# Designing a minibinder for an Armatimonas DUF4258 protein

The target is a DUF4258 domain-containing protein from Armatimonas.

Target sequence: MVLQQCDVFSEMGFQKTVHFERRQVQRGIRDQVVILALKFGRRFYEKGGDRVFFLGRRQLPQGIAPQLADRAQGTAVVVSADGSLITTFRNPDFSKTLRHRQ

Starting binder sequence: EEVSLRGFRRFFYGLAADAFRMLDEEDIEAIVRKSKSPSFAMAIFEDAAEEYRRVRGSGSKKARKIKKFLKIFFRVYREKRPDYKEDFEFFEF

Here is the predicted structure of the unmutated complex.
């Protein structure tokens, strides 16, 4: 609560959960990557308003540093309808899976 | 860039089938607990179940991993959302 005015996620209408933060650390997914996914990611909606933001190569802004692009590509952020950041993970091959799934 | 519920299910089908090693029991619990509606959790389960039906009987590592994922998902869902357990009555592991 004390950090809300400096918290970019709160300004975007999102709140981190403890689980989300743990998964960021365990999976090496930095805040700047999460922000990219939330701003530029493909949005997948379901009936209850939950969302998944997927940051594929085509969603990355032009001029992004190649090293950041490599870390960010394939990141998924799962968000509840109320704006809670539930979990995040990275699968750099996911675009191939979605495109070529059997 | 916005995708319908059908597109959402296809997305999670890929996650369950190919990235299930990236999602553990705590991820499943967090998703199931935080979902406002059971349709989100059911979409994940149904998409993984569909892939399992395609690959079961092969004896592959993929088939075994998906089966384990489905059993964990079913257990967590039943424990945390008993109001919707009816949706799982048709599925056999």
């Amino acid at each position: 609560m004390v950090l809300q005015q400096c918290d970019v996620f709160s300004e975007m209408g999102f709140q981190k959960t403890v689980h989300f933060e743990r998964r960021q650390v365990q999976r090496g997914i930095r805040d700047q990557v999460v922000i990219l996914a939330l701003k530029f990611g493909r949005r997948f909606y379901e009936k209850g308003g939950d969302r998944v933001f997927f940051l594929g190569r085509r969603q990355l802004p032009q001029g992004i540093a190649p090293q950041l692009a490599d870390r960010a590509q394939g990141t998924a952020v799962v968000v509840s309808a109320d704006g809670s950041l539930i979990t995040t993970f990275r699968n750099p091959d996911f675009s191939k899976t979605l495109r070529h799934r059997q | 860039e916005e995708v319908s519920l059908r597109g959402f299910r296809r997305f999670f089908y890929g996650l369950a089938a190919d990235a299930f090693r990236m999602l553990d029991e705590e991820d499943i619990e967090a998703i199931v607990r935080k979902s406002k509606s059971p349709s989100f959790a059911m979409a994940i389960f149904e998409d993984a179940a569909e892939e399992y039906r395609r690959v079961r009987g092969s004896g592959s590592k993929k088939a075994r991993k998906i089966k384990k994922f489905l059993k964990i998902f079913f257990r967590v869902y039943r424990e945390k959302r008993p109001d919707y357990k009816e949706d799982f009555e048709f599925f056999e592991f």

All structures and binding effects described here are computed, not measured.

## Trial 1: Ser35Pro

Q: The binder's loop residue Ser35 hydrogen-bonds to target Asp50. How does Ser35Pro compare with the parent sequence, the best design so far?

A: The replacement is predicted to weaken binding, and the variant cannot be placed reliably on the target. Proline has no hydroxyl or backbone NH to donate a hydrogen bond, and it restricts the loop's shape. Either could explain the loss. The starting design remains the parent sequence.

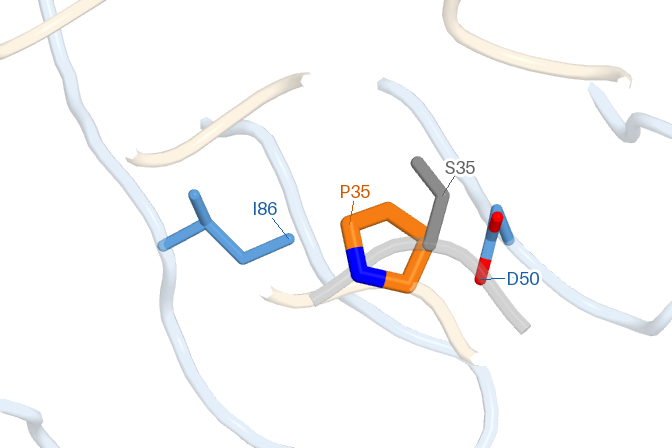
Ser35Pro near target Asp50 and Ile86, with the old side chain gray, the new one orange and target residues blue. Here and below, any dashes link polar atoms that lie close in one sampled model; the text counts only contacts that most of the models share.

## Trial 2: Asp27Leu

Q: Asp27, in the binder's second helix, hydrogen-bonds to target His19 and Thr87 and forms salt bridges with Arg23 and Arg27. What does Asp27Leu do?

A: Predicted binding is much weaker, with no dependable pose. Leucine is similar in size but nonpolar, so it probably leaves these polar and charged target groups without their partner. Asp27 stays.

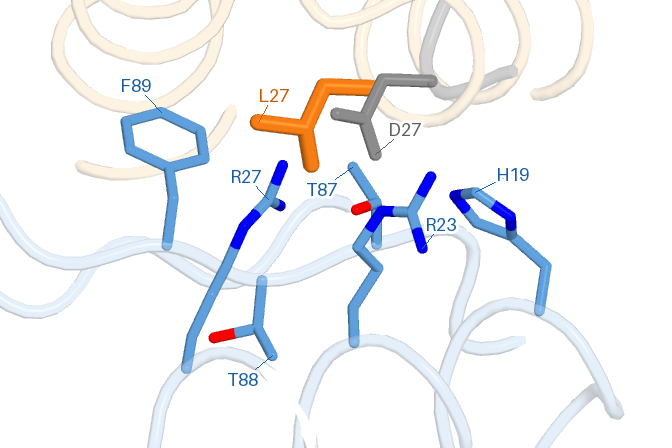
Asp27Leu, laid onto the earlier pose, with target His19, Arg23, Arg27 and Thr87.

## Trial 3: Ser39Trp

Q: Ser39, in the binder's third helix, hydrogen-bonds to target Glu46. What follows from Ser39Trp?

A: The variant is expected to be a weaker binder, and its position on the target is uncertain. Tryptophan removes the hydroxyl and may be too bulky to sit against this target loop. It is not kept.

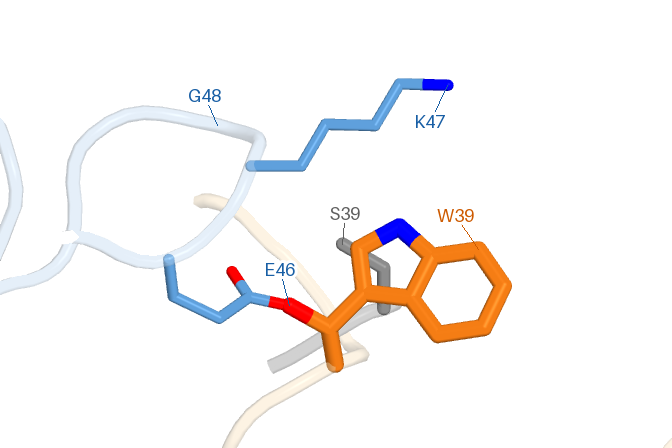
Ser39Trp beside target Glu46, Lys47 and Gly48.

## Trial 4: Arg10Ser

Q: The binder's loop residue Arg10 lies close to target Arg101, another positive charge. How does Arg10Ser fare?

A: Predicted binding is about the same. Ser10 makes no lasting target contact. Elsewhere, binder Glu26 loses its salt bridge to target Arg22, and binder Phe40 leaves target Val78. Any repulsion from Arg101 may be too mild to matter. The parent sequence is unchanged.

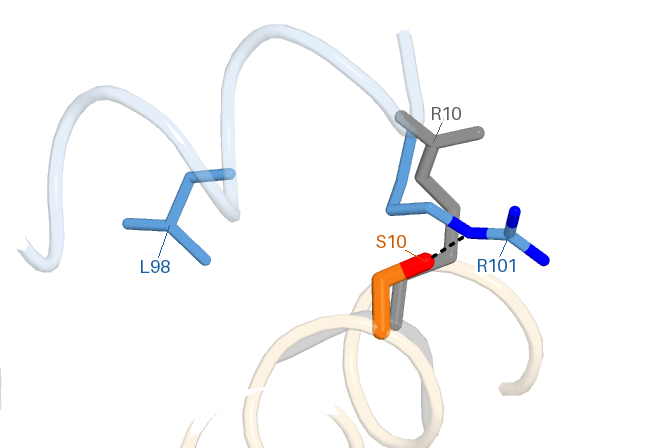
Arg10Ser with target Leu98 and Arg101.

## Trial 5: Lys36Arg

Q: Lys36, in a binder loop, only grazes target Gly48 and Asp50. What is the effect of Lys36Arg?

A: The predicted effect is neutral. Arg36 rests against target Ala81, and binder Met22 gains contact with target Asn91. Both side chains are long and positive, which may make them interchangeable here. Lys36 stays.

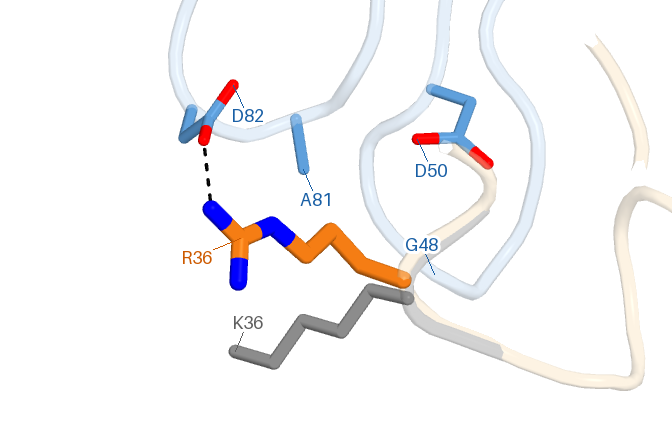
Lys36Arg among target Gly48, Asp50, Ala81 and Asp82.

## Trial 6: Arg10Lys

Q: Arg10Lys keeps a positive charge at the binder position near target Arg101. What happens?

A: Predicted binding hardly changes. Lys10 has no consistent partner on the target. Binder Met22 picks up target Asn91, while binder Glu26 loses its salt bridge to target Arg22. With serine and lysine faring alike, charge seems unimportant here, and Arg10 remains.

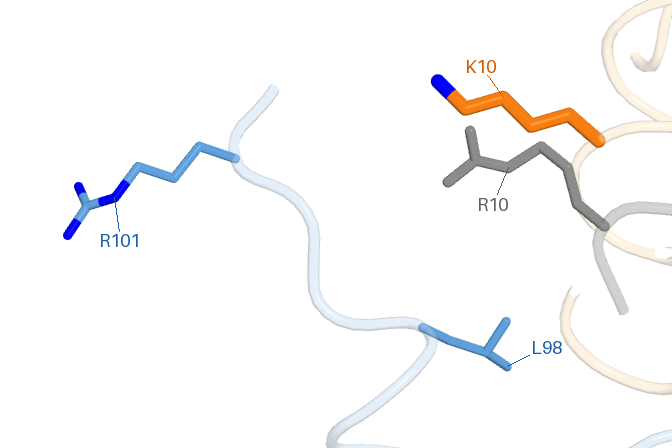
Arg10Lys with target Leu98 and Arg101.

## Trial 7: Leu23Glu

Q: Leu23, in the loop between the binder's first and second helices, lies against target Phe89. What does Leu23Glu do?

A: It is predicted to diminish binding, and no convincing pose emerges. Although target arginines are nearby, a carboxylate is probably a poor substitute for leucine's hydrophobic fit against the aromatic ring. Leu23 is retained.

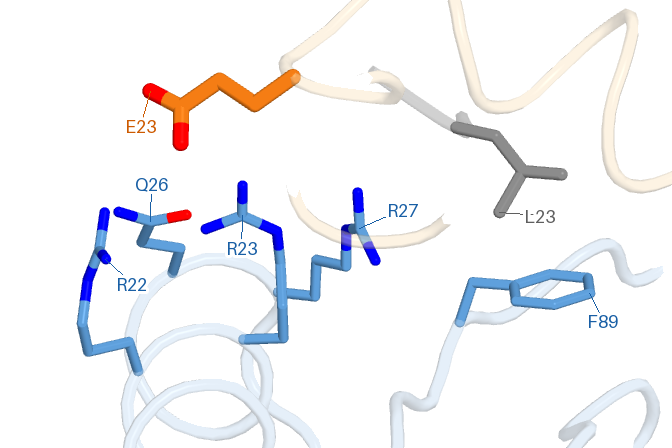
Leu23Glu, laid onto the earlier pose, with target Arg22, Arg23, Arg27 and Phe89.

## Trial 8: Asp18Glu

Q: Asp18, in the binder's first helix, just brushes target Thr97. How does Asp18Glu compare?

A: The variant is expected to bind about as well as the parent sequence. The longer Glu18 hydrogen-bonds to target Asn91 and contacts Phe94 and Thr97. The cost of ordering a flexible side chain may offset these additions. It is not carried forward.

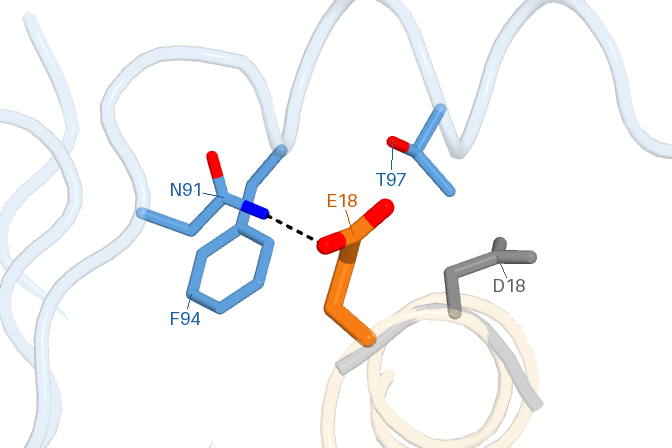
Asp18Glu with target Asn91, Phe94 and Thr97.

## Trial 9: Asp27Glu

Q: Binder Asp27 engages target His19, Arg23, Arg27 and Thr87. What comes of Asp27Glu, which keeps the charge and adds a methylene group?

A: The predicted effect is strongly negative, leaving no trustworthy pose. Since leucine and glutamate both fare badly, the site seems to need a carboxylate at just the reach of aspartate. Asp27 stays.

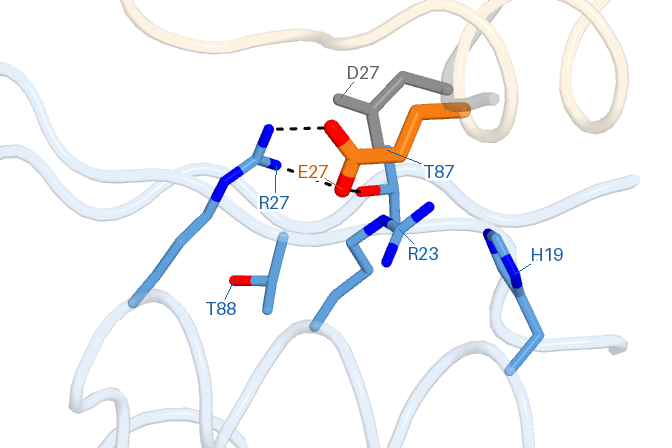
Asp27Glu with target His19, Arg23, Arg27 and Thr87.

## Trial 10: Tyr13Ala

Q: The binder's loop residue Tyr13 has no regular contact with the target. What does Tyr13Ala change?

A: Predicted binding is essentially unchanged. Ala13 does not engage the target either, so the ring probably contributes little to the interface. The parent sequence keeps Tyr13.

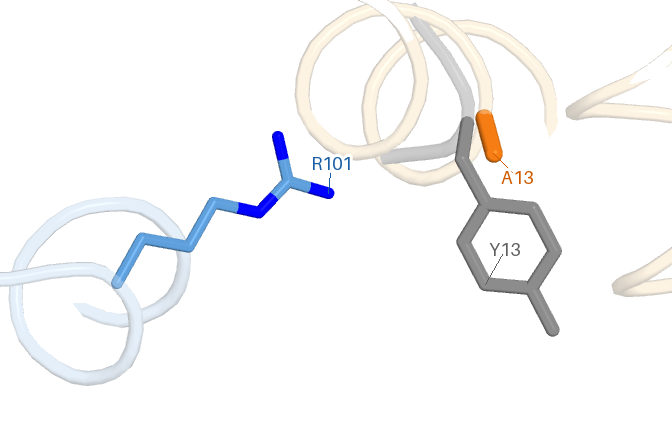
Tyr13Ala with target Arg101.

## Trial 11: Glu2Tyr

Q: Glu2, near the binder's N-terminus, lies against target Tyr45. How does Glu2Tyr fare?

A: No clear change in binding is predicted. Tyr2 leans on the same target residue, which suggests a loose contact that either side chain can supply. The replacement is set aside.

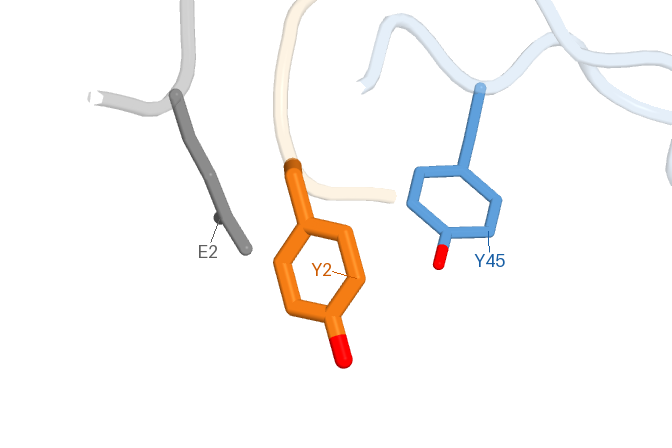
Glu2Tyr beside target Tyr45, with the old binder laid onto the new pose.

## Trial 12: Leu15Met

Q: Leu15, in the binder's first helix, nestles against target Phe89 and Phe94. What follows from Leu15Met?

A: Predicted binding stays level. Met15 keeps these contacts and reaches target Phe54, while binder Phe40 loses touch with target Val78. This aromatic patch appears to accept either hydrophobic side chain. Leu15 remains.

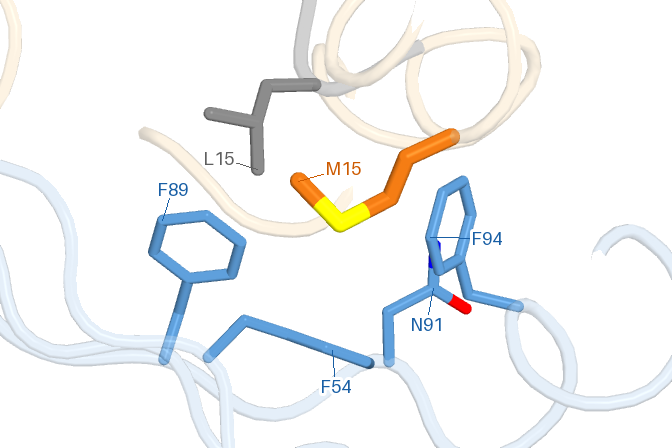
Leu15Met with target Phe54, Phe89 and Phe94, with the old binder laid onto the new pose.

## Trial 13: Arg10His

Q: Arg10His puts a shorter, mostly uncharged ring in place of the binder arginine near target Arg101. What is the result?

A: The predicted effect is negligible. His10 only skims Arg101, and the backbone of binder Lys36 gains a hydrogen bond to target Asp50. Serine, lysine and histidine all match arginine, suggesting that position 10 is peripheral. The parent sequence stands.

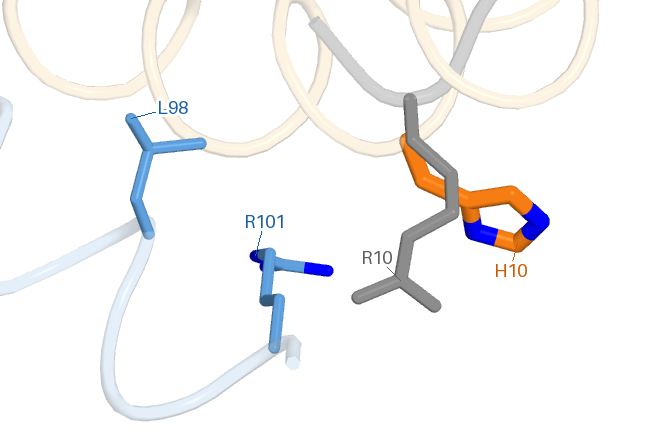
Arg10His with target Leu98 and Arg101.

## Trial 14: Phe11Pro

Q: The binder's loop residue Phe11 sits against target Phe44, Phe54 and Phe94. What does Phe11Pro do?

A: It is predicted to strengthen binding. The binder shifts on the target, and Pro11 keeps only the Phe44 contact. Binder Phe12 now meets Phe44 too, while binder Val3 and Phe8 leave it, and Phe8 also leaves target Val52. These contacts alone do not explain the gain, though proline may stiffen the loop in a useful shape. This variant becomes the parent sequence.

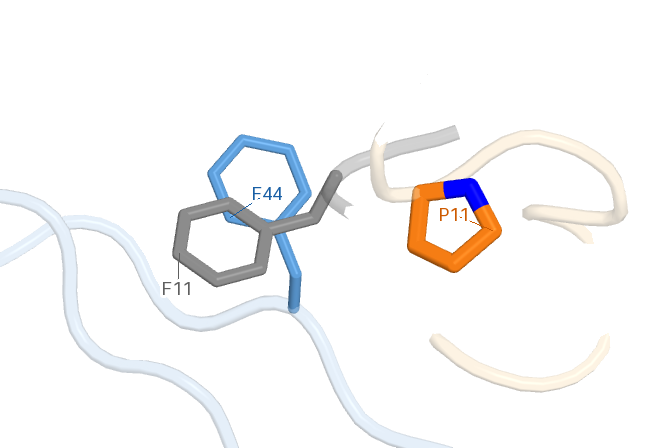
Phe11Pro beside target Phe44, with the old binder laid onto the new pose.

## Trial 15: Asp24Ser

Q: Asp24, in the loop before the binder's second helix, forms a salt bridge with target Arg23. How does Asp24Ser compare with the new parent sequence?

A: The variant is expected to be a much weaker binder, and its placement is unreliable. Serine is polar but neutral, so losing the negative charge beside the target's arginines is the likely cause. Asp24 is kept.

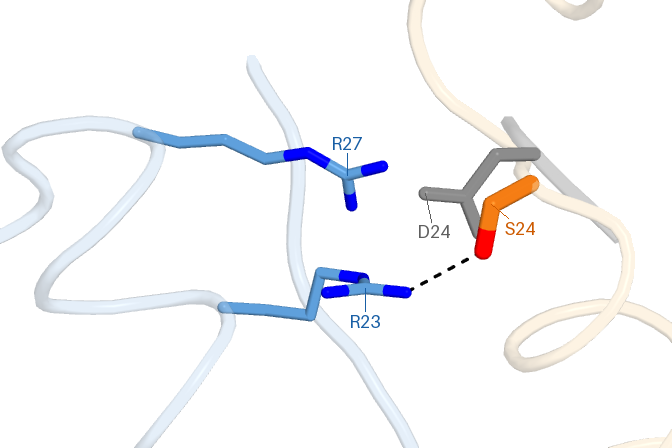
Asp24Ser with target Arg23 and Arg27.

## Trial 16: Leu23Phe

Q: Binder Leu23 contacts target Phe89. What happens with Leu23Phe, which offers a larger, aromatic side chain?

A: This replacement is predicted to diminish binding sharply, with no well-defined pose. Taken with the glutamate result, it suggests that the site needs leucine's shape as well as its hydrophobicity. A rigid ring may not fit. Leu23 stays.

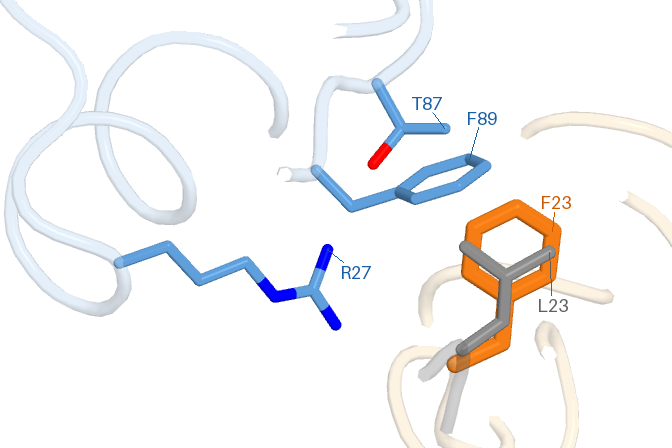
Leu23Phe with target Arg27, Thr87 and Phe89.

## Trial 17: Asp18Ser

Q: In the current parent sequence, binder Asp18 hydrogen-bonds through its backbone to target Asn91. What is the effect of Asp18Ser?

A: Predicted binding is much as before. The pose shifts, and Ser18 makes only glancing contact with Asn91. Binder Leu15 gains contact with target Phe89 and binder Ser39 hydrogen-bonds to target Glu46, while binder Lys36 leaves target Asp82. As with glutamate, the side chain here seems to matter little. Asp18 remains.

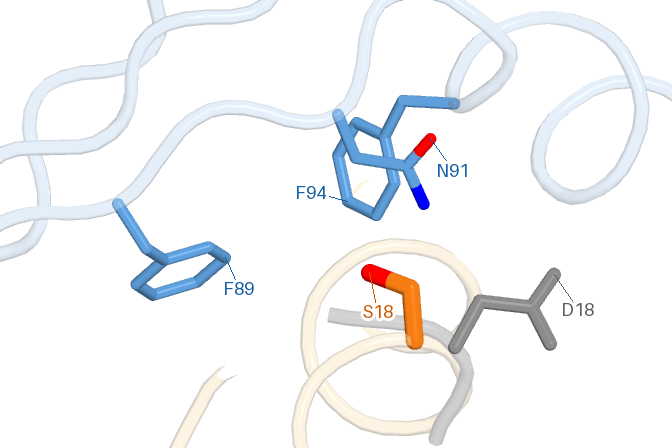
Asp18Ser with target Phe89, Asn91 and Phe94.

## Trial 18: Glu26Met

Q: Glu26, in the binder's second helix, forms salt bridges with target Arg22 and Arg23. How does Glu26Met fare?

A: The predicted effect is negative, and the binder's position is left in doubt. Methionine has similar length but cannot pair with arginine's charge. The Arg22 bridge vanished without a predicted penalty in trials 4 and 6, so the Arg23 bridge or the overall charge may matter more. Glu26 is retained.

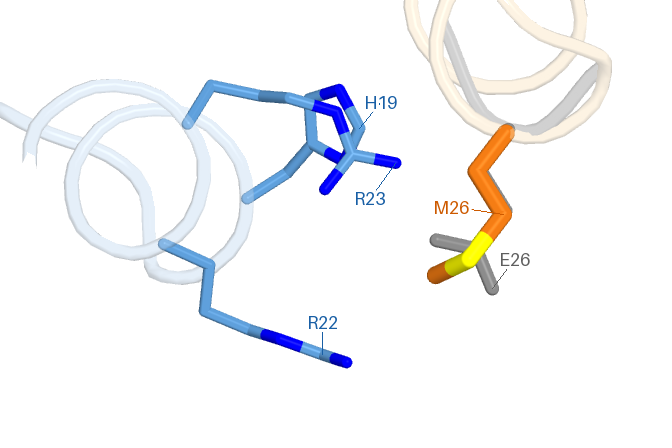
Glu26Met with target His19, Arg22 and Arg23.

## Trial 19: Phe12Asp

Q: The binder's loop residue Phe12 rests on target Phe44 and Val52. What does Phe12Asp do?

A: It is predicted to boost binding greatly. The pose shifts, and Asp12 lies against target Phe44 and Tyr45 while hydrogen-bonding to the Tyr45 backbone. Binder Leu15 now contacts Tyr45, and the backbone of binder Ala16 hydrogen-bonds to it. Binder Lys34 gains target Thr17, and binder Phe40 leaves target Glu46. The small polar side chain probably anchors the loop and lets the first helix settle around Tyr45. The replacement is carried forward.

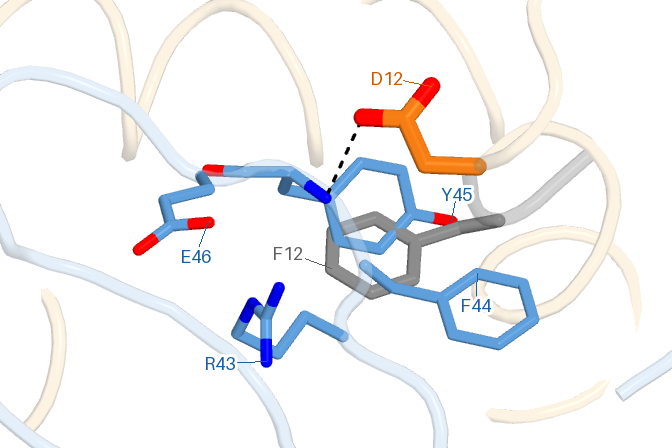
Phe12Asp with target Arg43, Phe44, Tyr45 and Glu46, with the old binder laid onto the new pose.

## The final design

The best design overall carries Phe11Pro and Phe12Asp. It is expected to be a much stronger binder than the starting design, and its interface is modelled with confidence.

Final binder sequence: EEVSLRGFRRPDYGLAADAFRMLDEEDIEAIVRKSKSPSFAMAIFEDAAEEYRRVRGSGSKKARKIKKFLKIFFRVYREKRPDYKEDFEFFEF

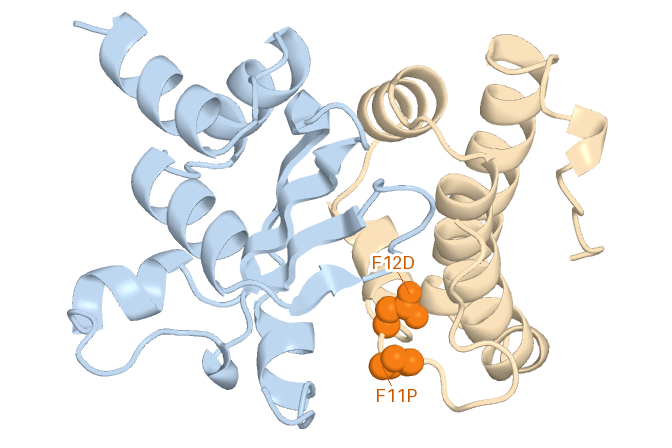
The final complex, with the target pale blue, the binder pale orange and side chains that differ from the start as orange spheres.

## What this target wants from a binder

The predictions favor acidic binder residues facing the target's arginine-rich helix: Asp24 and Glu26 pair with Arg23, and Asp27 engages His19, Arg23, Arg27 and Thr87. Avoid neutralizing these positions or lengthening Asp27. Beside them, leucine at binder position 23 suits target Phe89 better than glutamate or phenylalanine does.

In the loop before the binder's first helix, the predictions favor Pro11 and Asp12 over phenylalanines, although Asp12 is tested only alongside Pro11. In the final model, binder Leu15 covers target Phe44, Tyr45, Val52, Phe54 and Phe94. Binder Phe40, Ala43, Ile44 and Asp47 also gather around Tyr45, but no trial tests their contributions.

Near the target loop spanning Glu46 to Asp50, the predictions favor keeping the binder's small serines, avoiding proline at 35 and tryptophan at 39. Binder positions 2, 10, 13, 15, 18 and 36 tolerate the replacements tried, and extra contacts there bring no clear predicted gain.